# Reading an antibody interface with a Rieske domain protein

The target is a Rieske domain-containing protein from Granulosicoccus antarcticus.

Target sequence: MPGTALCPFVDIPDGGSLCIVHDGFPIVLARKGRSVKAYVNACPHQYLPLNHRGEKLLSADGSILRCSNHGAGFSVINGEGVEGLGIGACLDAVPIIISADNQIVVAEVLGELAAVR

The binder is an antibody Fv, which starts as: VH: DVQLQESGPSLVKPSQTLSLTCSVTGDSIAYGTWSWIRKFPGNRLEYMGYVDHIDDTTYNPSLKSRISITRDTSKNQYYLDLNSVTTEDTATYYCANRTLEYWGQGTLVTVSA VL: DIVLTQSPATLSVTPGNSVSLSCRASQSVEFLVHWYQQKSHESPRLLIKYVFMRASGIPSRFSGSGSGTDFTLSINSVETEDFGMYFCQQIGAGPYTFGGGTKLEIK

Structure prediction before any mutation:
């Protein structure tokens, strides 16, 4: 997957999120200004997509990704659970960069970065 | 570091209840979700079920209400009870976190008359 | 229940060679497959999450591929420490079933 372009940066609303599926692999992207974080779109509680029951995933200040099923909340910055059923668990980070062509691209160290907390 | 350790009897008679304890150190079981898995002779693994931080449980249907997973946050332990065992329940039992990143070392339980 | 069929049951390999281990699901589980290693007298160790993502501390010689019903674990340049059992697990639908395992042994 390294080097894979996922979507244009502009497709992600500022202060919002975007759920995409790339070759069957579900990803949630969260944006604040020029900063974008990407995670595997599977809630660790039951492996359901965070957007299973709705597309609005970010808290009002953009700091928490919330699972639409059972109210698990995860820090946008590091994927650590901070609310409800998310506490004690983490989302799995997908390492990304923003290319010169303003595309969101999977970084070359996907497996290694996904394991770093 | 998170560590899990199973404890309990190594021999249980048919029709009895198999009761195991998982002791967790390095993390609090008040948070997260905690699982039991077993490995039968012949290397077949079975995900038995889990309990979450609000004591909600999900069990493998194959265990047909014979199974109960409970916890005691004051002791940082969670438990497996498997009722009405037969020789087919002979296995190595593992405790693990929900996503199976941390496993106990396993404990062999033999069901024999 | 979703059945996972692993093949071959035993795979003999000379260290330094590369191998591929197969896991086939009885119905589509999309990307929701994990892989585990279990060496003699040890507990299972998580290797690969979500078909492709190596777990923490797993060497880059391990990689995963596949989608839907057909999944492969590849080990590039097998080392002596890699011998043992390998299991796939589906997490698409409860109960989260495991494959029967592939034993990787020295040729």
């Amino acid at each position: 997957m390294p080097g894979t372009a996922l979507c244009p940066f502009v497709d992600i609303p500022d202060g919002g999120s975007l759920c995409i599926v790339h070759d069957g692999f579900p990803i949630v992207l969260a944006r604040k200004g020029r900063s974008v974080k990407a995670y595997v779109n599977a809630c660790p509680h039951q492996y359901l997509p965070l957007n299973h029951r709705g597309e609005k995933l970010l808290s009002a200040d953009g700091s928490i990704l919330r699972c639409s099923n059972h109210g698990a909340g995860f820090s946008v910055i590091n994927g650590e659970g901070v609310e409800g059923l998310g506490i004690g668990a983490c989302l799995d980070a997908v390492p990304i960069i923003i290319s010169a062509d303003n595309q969101i691209v999977v970084a070359e160290v996907l497996g290694e970065l996904a394991a770093v907390r | 570091d998170v560590q899990l350790q199973e404890s309990g009897p190594s021999l249980v008679k048919p029709s009895q209840t198999l009761s195991l304890t998982c002791s967790v150190t390095g993390d609090s079981i008040a948070y997260g979700t905690w699982s039991w898995i077993r490995k039968f002779p012949g290397n077949r693994l079975e995900y038995m079920g889990y309990v979450d931080h609000i004591d909600d449980t999900t069990y493998n249907p194959s265990l047909k209400s014979r199974i109960s997973i409970t916890r005691d946050t004051s002791k940082n332990q969670y438990y497996l009870d498997l009722n009405s065992v037969t020789t087919e329940d002979t296995a190595t039992y593992y405790c693990a976190n929900r996503t199976l990143e941390y496993w106990g070392q396993g404990t062999l339980v033999t069901v024999s008359a | 229940d979703i059945v996972l069929t692993q093949s071959p049951a035993t795979l003999s390999v000379t260290p330094g060679n590369s191998v591929s281990l197969s896991c086939r699901a009885s119905q589509s589980v999309e990307f929701l497959v994990h892989w585990y290693q279990q060496k003699s007298h040890e507990s299972p160790r998580l290797l690969i999450k979500y078909v492709f993502m190596r777990a923490s501390g797993i060497p880059s010689r391990f990689s995963g591929s596949g989608s839907g019903t057909d999944f492969t674990l590849s080990i590039n340049s097998v080392e002596t420490e890699d011998f043992g059992m390998y299991f796939c697990q589906q997490i698409g639908a409860g109960p989260y079933t495991f494959g029967g395992g592939t034993k990787l042994e020295i040729k």

The site combines strand residues F25, P26 and V40 with loops carrying H45, Y47, L85, I87 and D92. Binder residues are always marked VH or VL, and unmarked residues belong to the target. Numbering runs sequentially along each chain, without an antibody scheme.

All structures and binding effects here are computed, not measured. Each mutant is compared with the working design, the best so far. Swaps come in pairs, so each outcome belongs to the pair.

## VH T33->H and VL I91->M

Problem: Give me a call on VH T33->H with VL I91->M: keep, cut, or indifferent?

Solution: Cut; predicted binding worsens. VH T33 grazes H45, and VL I91 rests against Y47. The mutant cannot be placed reliably, so its contacts are unknown, but the longer side chains may crowd this target loop.

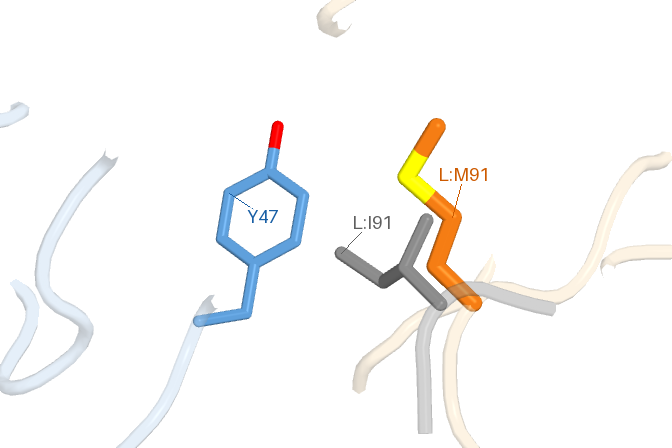
VL I91->M beside target Y47, with the old side chain gray, the new one orange and the target blue. Here and below, any dashes link polar atoms that lie close in one sampled model; the description keeps to bonds found in a majority of the models.

## VH H53->Q and VL A55->V

Problem: Would you tell me whether VH H53->Q with VL A55->V is predicted to improve on the working design?

Solution: Yes, an improvement, and both swaps carry forward. VH Q53 keeps the histidine's packing against L85 and adds a hydrogen bond to the G84 backbone. VL position 55 makes no lasting contact either way, so the flexible amide is the likelier explanation.

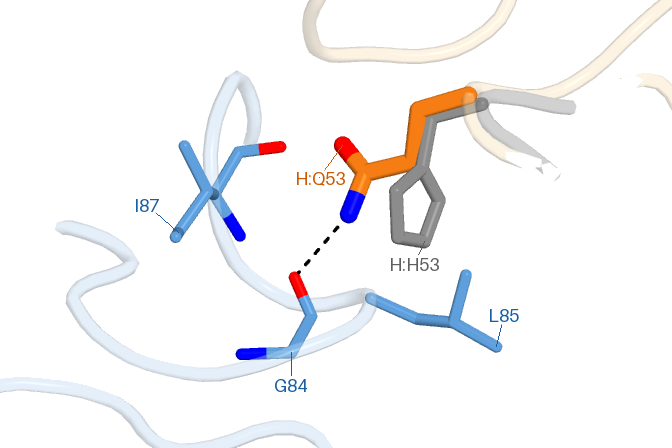
VH H53->Q beside target G84, L85 and I87.

## VH R98->G and VL A93->S

Problem: What's the likely effect of VH R98->G with VL A93->S?

Solution: Likely a large loss in predicted binding, so both are dropped. VH R98 only brushes P44, H45 and Y47 in the working design, and VL A93 has no steady partner, yet the mutant finds no convincing fit. Glycine may leave a gap and loosen CDR-H3.

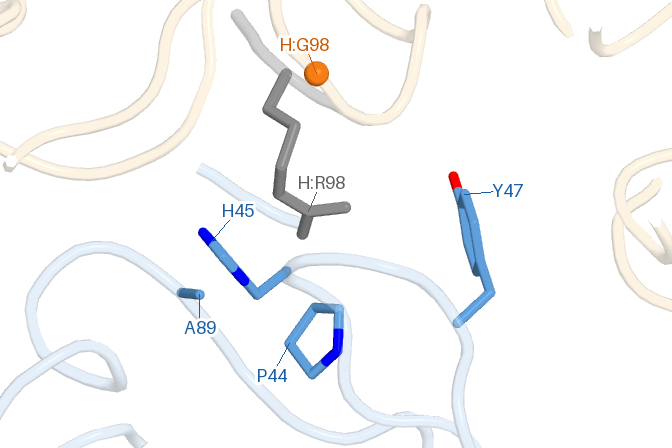
VH R98->G beside target P44, H45 and Y47.

## VH T33->Q and VL V55->A

Problem: Classify VH T33->Q with VL V55->A: affinity-enhancing, affinity-reducing, or neutral?

Solution: Affinity-reducing, by prediction, and neither stays. VH Q33 packs against H45, which threonine only grazes, and VL A55 picks up a faint touch on G111. These added contacts do not explain the loss.

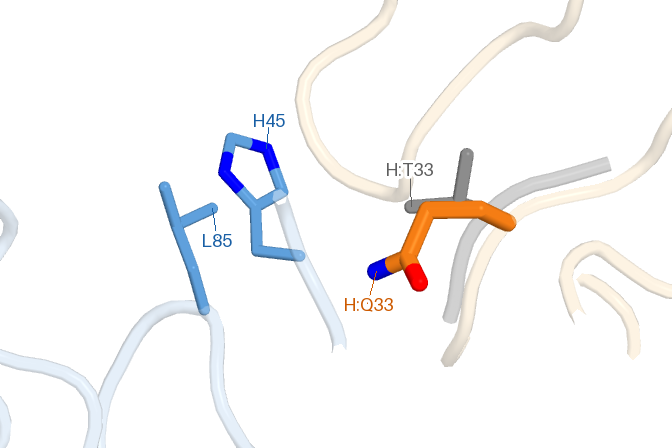
VH T33->Q beside target H45 and L85.

## VH R98->N and VL Y50->V

Problem: Any binding penalty from VH R98->N with VL Y50->V?

Solution: Yes, a large predicted penalty, and the working design stands. VL Y50 lies against F25, V40, A42 and D92 and hydrogen-bonds to D92. Valine has neither its reach nor its hydroxyl, and no dependable complex emerges. Shortening VH R98, which skims P44, H45 and Y47, may also contribute.

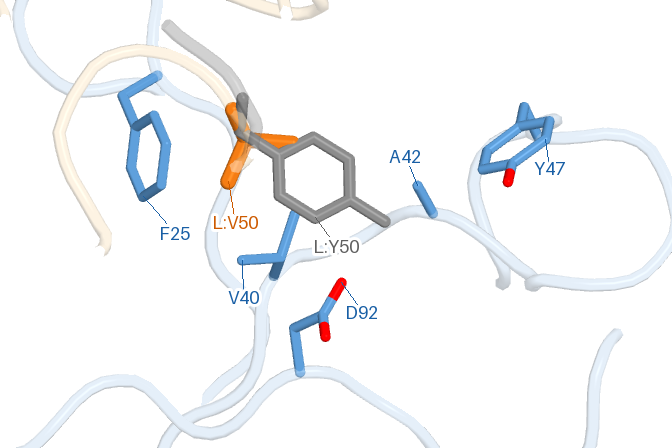
VL Y50->V beside target F25, V40, A42, Y47 and D92.

## VL F52->I and VL I91->V

Problem: Your call on VL F52->I with VL I91->V: keep, cut, or indifferent?

Solution: Keep both; predicted binding improves. VL I52 still meets F25, and VL V91 still meets Y47. Smaller, branched hydrophobic side chains may fit the same target rings with less crowding, which agrees with the poorer mutant carrying the longer VL M91.

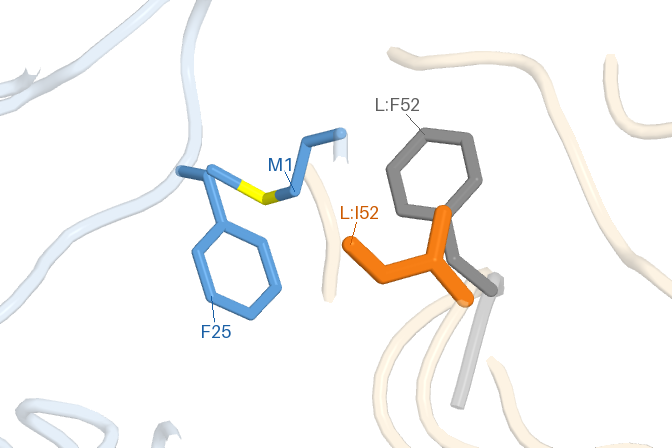
VL F52->I beside target M1 and F25.

## VH T99->N and VL L32->F

Problem: Is VH T99->N with VL L32->F predicted to improve on the working design?

Solution: No, a step backward, and both are discarded. VH N99 trades glancing contacts with P44 and Y47 for a hydrogen bond to Y47. VL F32 skims Y47, as leucine does, plus A42, while VH I54 gains packing on L85. Nothing here accounts for the decline; an extra hydrogen bond guarantees little.

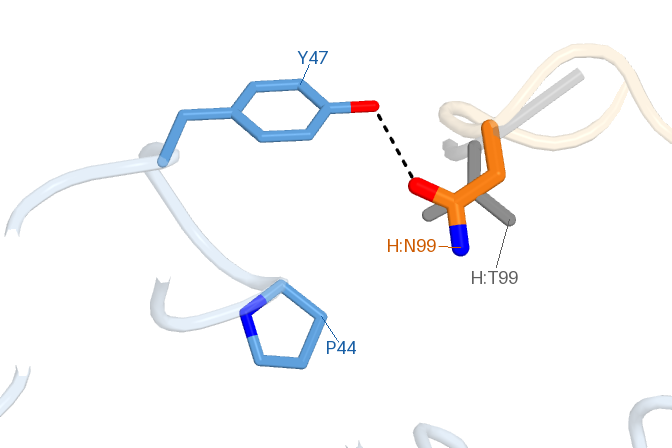
VH T99->N beside target P44 and Y47.

## VH I54->R and VL V51->I

Problem: What's the likely effect of VH I54->R with VL V51->I?

Solution: Likely a gain in modelled binding, and both join the working design. VH I54 has no steady contact, whereas arginine reaches L85, plausibly laying its long hydrocarbon stem against the leucine. VL position 51 stays off the target, so any contribution is presumably indirect.

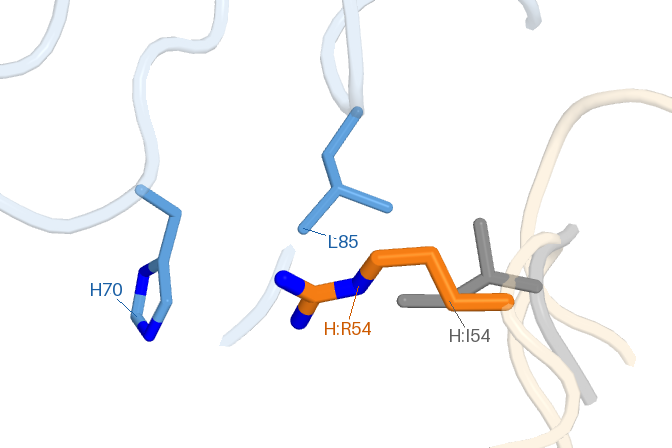
VH I54->R beside target H70 and L85.

## VH A30->R and VL P95->N

Problem: Is VH A30->R with VL P95->N affinity-enhancing, affinity-reducing, or neutral?

Solution: Affinity-enhancing, as computed, and both stay. Neither position holds a target contact before or after, but VL L32 now settles against Y47. Replacing proline may let CDR-L3 and its neighbours adjust, though the contacts do not establish a cause.

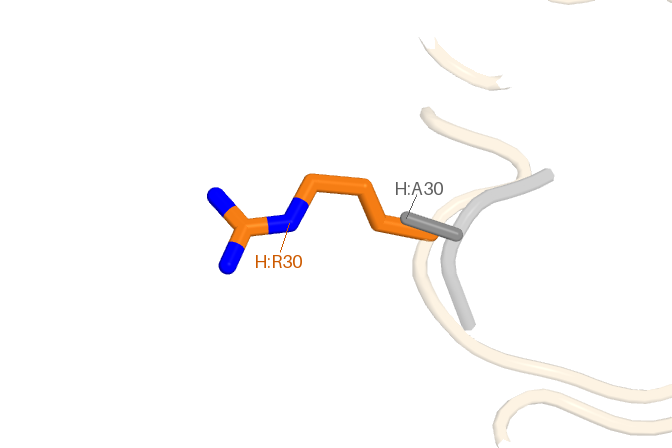
VH A30->R, with no target residue near enough to draw.

## VH E101->S and VL I51->V

Problem: Any binding penalty from VH E101->S with VL I51->V?

Solution: None predicted, and no bonus either, so the working design is unchanged. VH E101 sits near the similarly negative D92; serine removes that charge and contacts V116. VL position 51 remains without a partner. Either the repulsion costs little or the swaps offset each other.

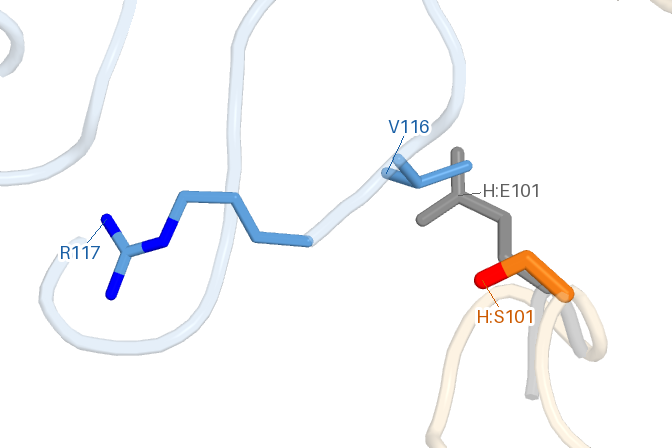
VH E101->S beside target V116 and R117.

## VH R54->Q and VL Y50->K

Problem: Give me a call on VH R54->Q with VL Y50->K: keep, cut, or indifferent?

Solution: Cut; predicted binding worsens sharply, with no reliable bound arrangement. Lysine could in principle pair with D92, but it lacks the flat ring that VL Y50 sets among F25, V40, A42 and Y47. Replacing VH R54, which leans on L85, may add to the cost.

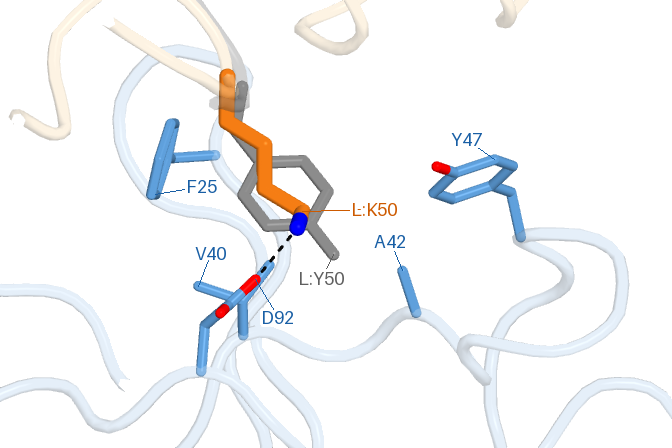
VL Y50->K beside target F25, V40, A42, Y47 and D92.

## VH G32->T and VL Y50->E

Problem: Would you expect VH G32->T with VL Y50->E to improve on the working design?

Solution: No, a long step backward in the prediction, and neither stays. The mutant's placement is uncertain, but both swaps are suspects. VL E50 would replace an aromatic hydrogen-bond partner of D92 with a like charge. VH G32 makes a backbone-to-backbone hydrogen bond with I87, a close approach that threonine could obstruct.

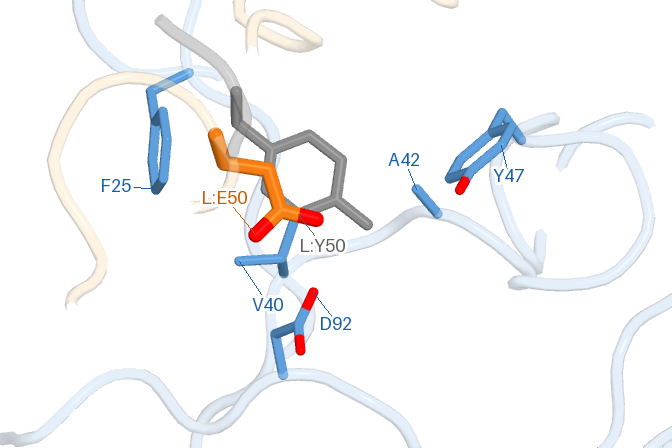
VL Y50->E beside target F25, V40, A42, Y47 and D92.

## VH Q53->N and VL Y96->Q

Problem: What's the likely effect of VH Q53->N with VL Y96->Q?

Solution: Likely a gain in computed binding, and both carry forward. The shorter VH N53 retains the G84 backbone bond and L85 packing, while VL Q96 gives up the tyrosine's contact with Y47. Elsewhere VH R98 packs against Y47, VH D52 hydrogen-bonds to H45, and VL R54 to the L110 backbone. The smaller side chains may let the Fv seat itself better.

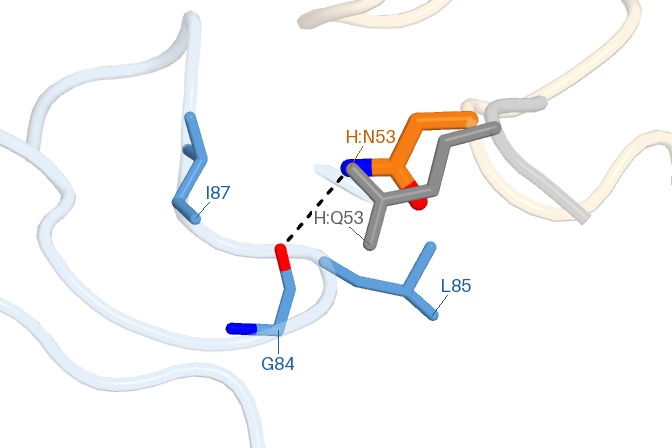
VH Q53->N beside target G84, L85 and I87.

## VH N53->D and VL S56->A

Problem: Classify VH N53->D with VL S56->A: affinity-enhancing, affinity-reducing, or neutral?

Solution: Predicted to be affinity-reducing, so both are dropped. VH D53 loses the G84 bond and only grazes L85, and a hydrogen bond from VH Y50 to Q46 disappears. Aspartate resembles asparagine in shape but lacks its donor group, which the G84 backbone may need. VL position 56 merely shifts its light contacts from E112 and A115 to E112 and L113.

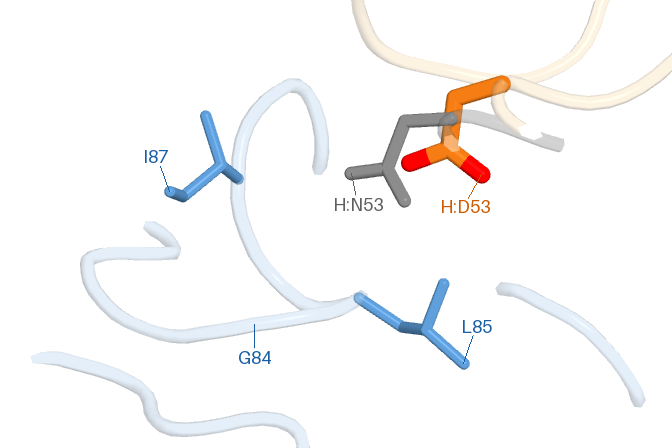
VH N53->D beside target G84, L85 and I87.

## VH Y50->R and VL Y50->L

Problem: Any binding penalty from VH Y50->R with VL Y50->L?

Solution: Yes, a heavy predicted penalty, and both tyrosines remain. VL L50 still meets V40 and Y47 but loses F25 and D92, suggesting that hydrophobicity alone cannot replace tyrosine. VH R50 loses the Q46 bond, VH D52 and VH N53 leave L85, and the G84 bond breaks. New packing of VL I52 on L110 and VL A93 on Q46 does not compensate.

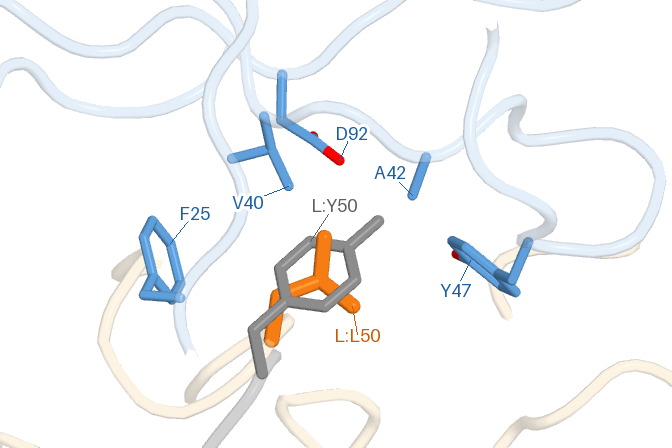
VL Y50->L beside target F25, V40, A42, Y47 and D92.

## VH Y31->T and VL K49->H

Problem: Keep, cut, or indifferent on VH Y31->T with VL K49->H?

Solution: Cut; modelled binding worsens. VH T31 preserves the contact with I87. VL H49 touches D92 but lacks the framework lysine's salt bridge and L113 packing, probably because histidine is shorter and mostly neutral. VL M53 also loses L113, and VL R54 its bond to L110.

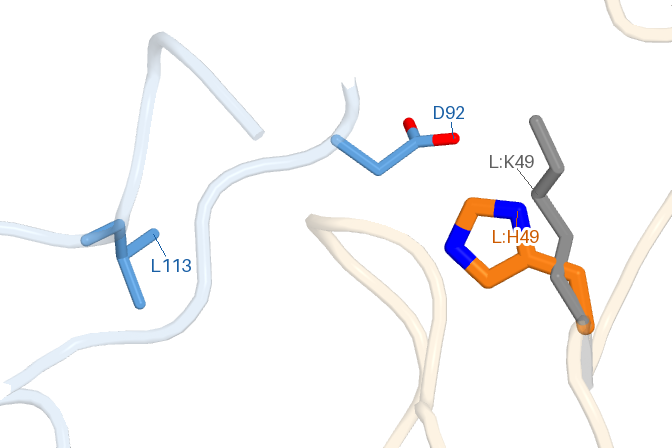
VL K49->H beside target D92 and L113.

## VH Y50->S and VL V55->I

Problem: Would you tell me whether VH Y50->S with VL V55->I is predicted to improve on the working design?

Solution: No, a step backward, and neither is kept. VL I55 turns a faint touch on L113 into packing, but VH S50 loses the hydrogen bond to Q46, presumably because its hydroxyl falls short. VH R98 also loses its packing on Y47, and VL R54 its bond to L110.

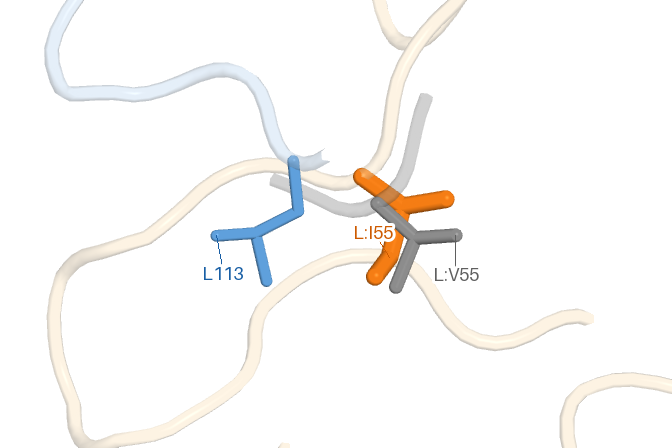
VL V55->I beside target L113.

## What this target wants

The best design overall is the mutant that introduces VH Q53->N and VL Y96->Q: VH: DVQLQESGPSLVKPSQTLSLTCSVTGDSIRYGTWSWIRKFPGNRLEYMGYVDNRDDTTYNPSLKSRISITRDTSKNQYYLDLNSVTTEDTATYYCANRTLEYWGQGTLVTVSA VL: DIVLTQSPATLSVTPGNSVSLSCRASQSVEFLVHWYQQKSHESPRLLIKYIIMRVSGIPSRFSGSGSGTDFTLSINSVETEDFGMYFCQQVGAGNQTFGGGTKLEIK

Relative to the start, it carries VH A30->R, VH H53->N, VH I54->R, VL V51->I, VL F52->I, VL A55->V, VL I91->V, VL P95->N and VL Y96->Q. Its predicted binding is far better, and its interface is modelled with confidence.

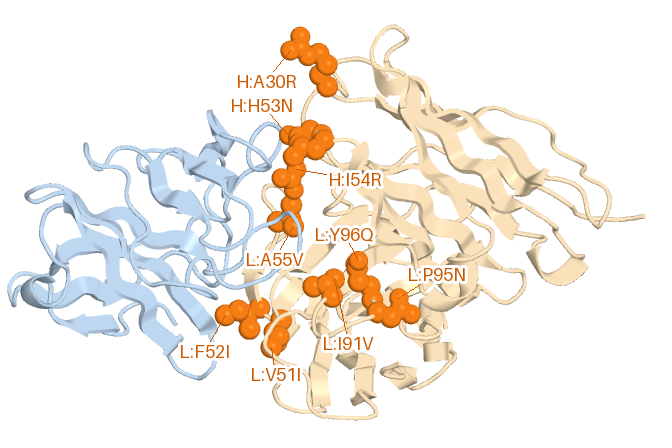
The final complex, with the target pale blue, the binder pale orange and side chains that differ from the start as orange spheres.

On the VL side, the predictions favor tyrosine at position 50, spanning F25, V40 and Y47 while hydrogen-bonding to D92. Every mutant replacing it fares far worse, although each carries a second swap. They also favor VL K49 for its salt bridge to D92, and compact hydrophobic residues, VL I52 and VL V91, against F25 and Y47. VL F31, VL L32 and VL M53 complete this hydrophobic face.

On the VH side, they favor a neutral amide at position 53 for the G84 backbone, the reach of VH R54 toward L85, VH Y50 for Q46, and VH R98 beside H45 and Y47. VH G32 supplies a backbone bond to I87, with VH Y31 packed alongside.

The predictions discourage shortening VH R98, enlarging VH T33 or VL position 91, putting aspartate at VH position 53, and giving up either chain's Y50. They favor preserving the contacts on both sides of the site together over gaining one more in isolation.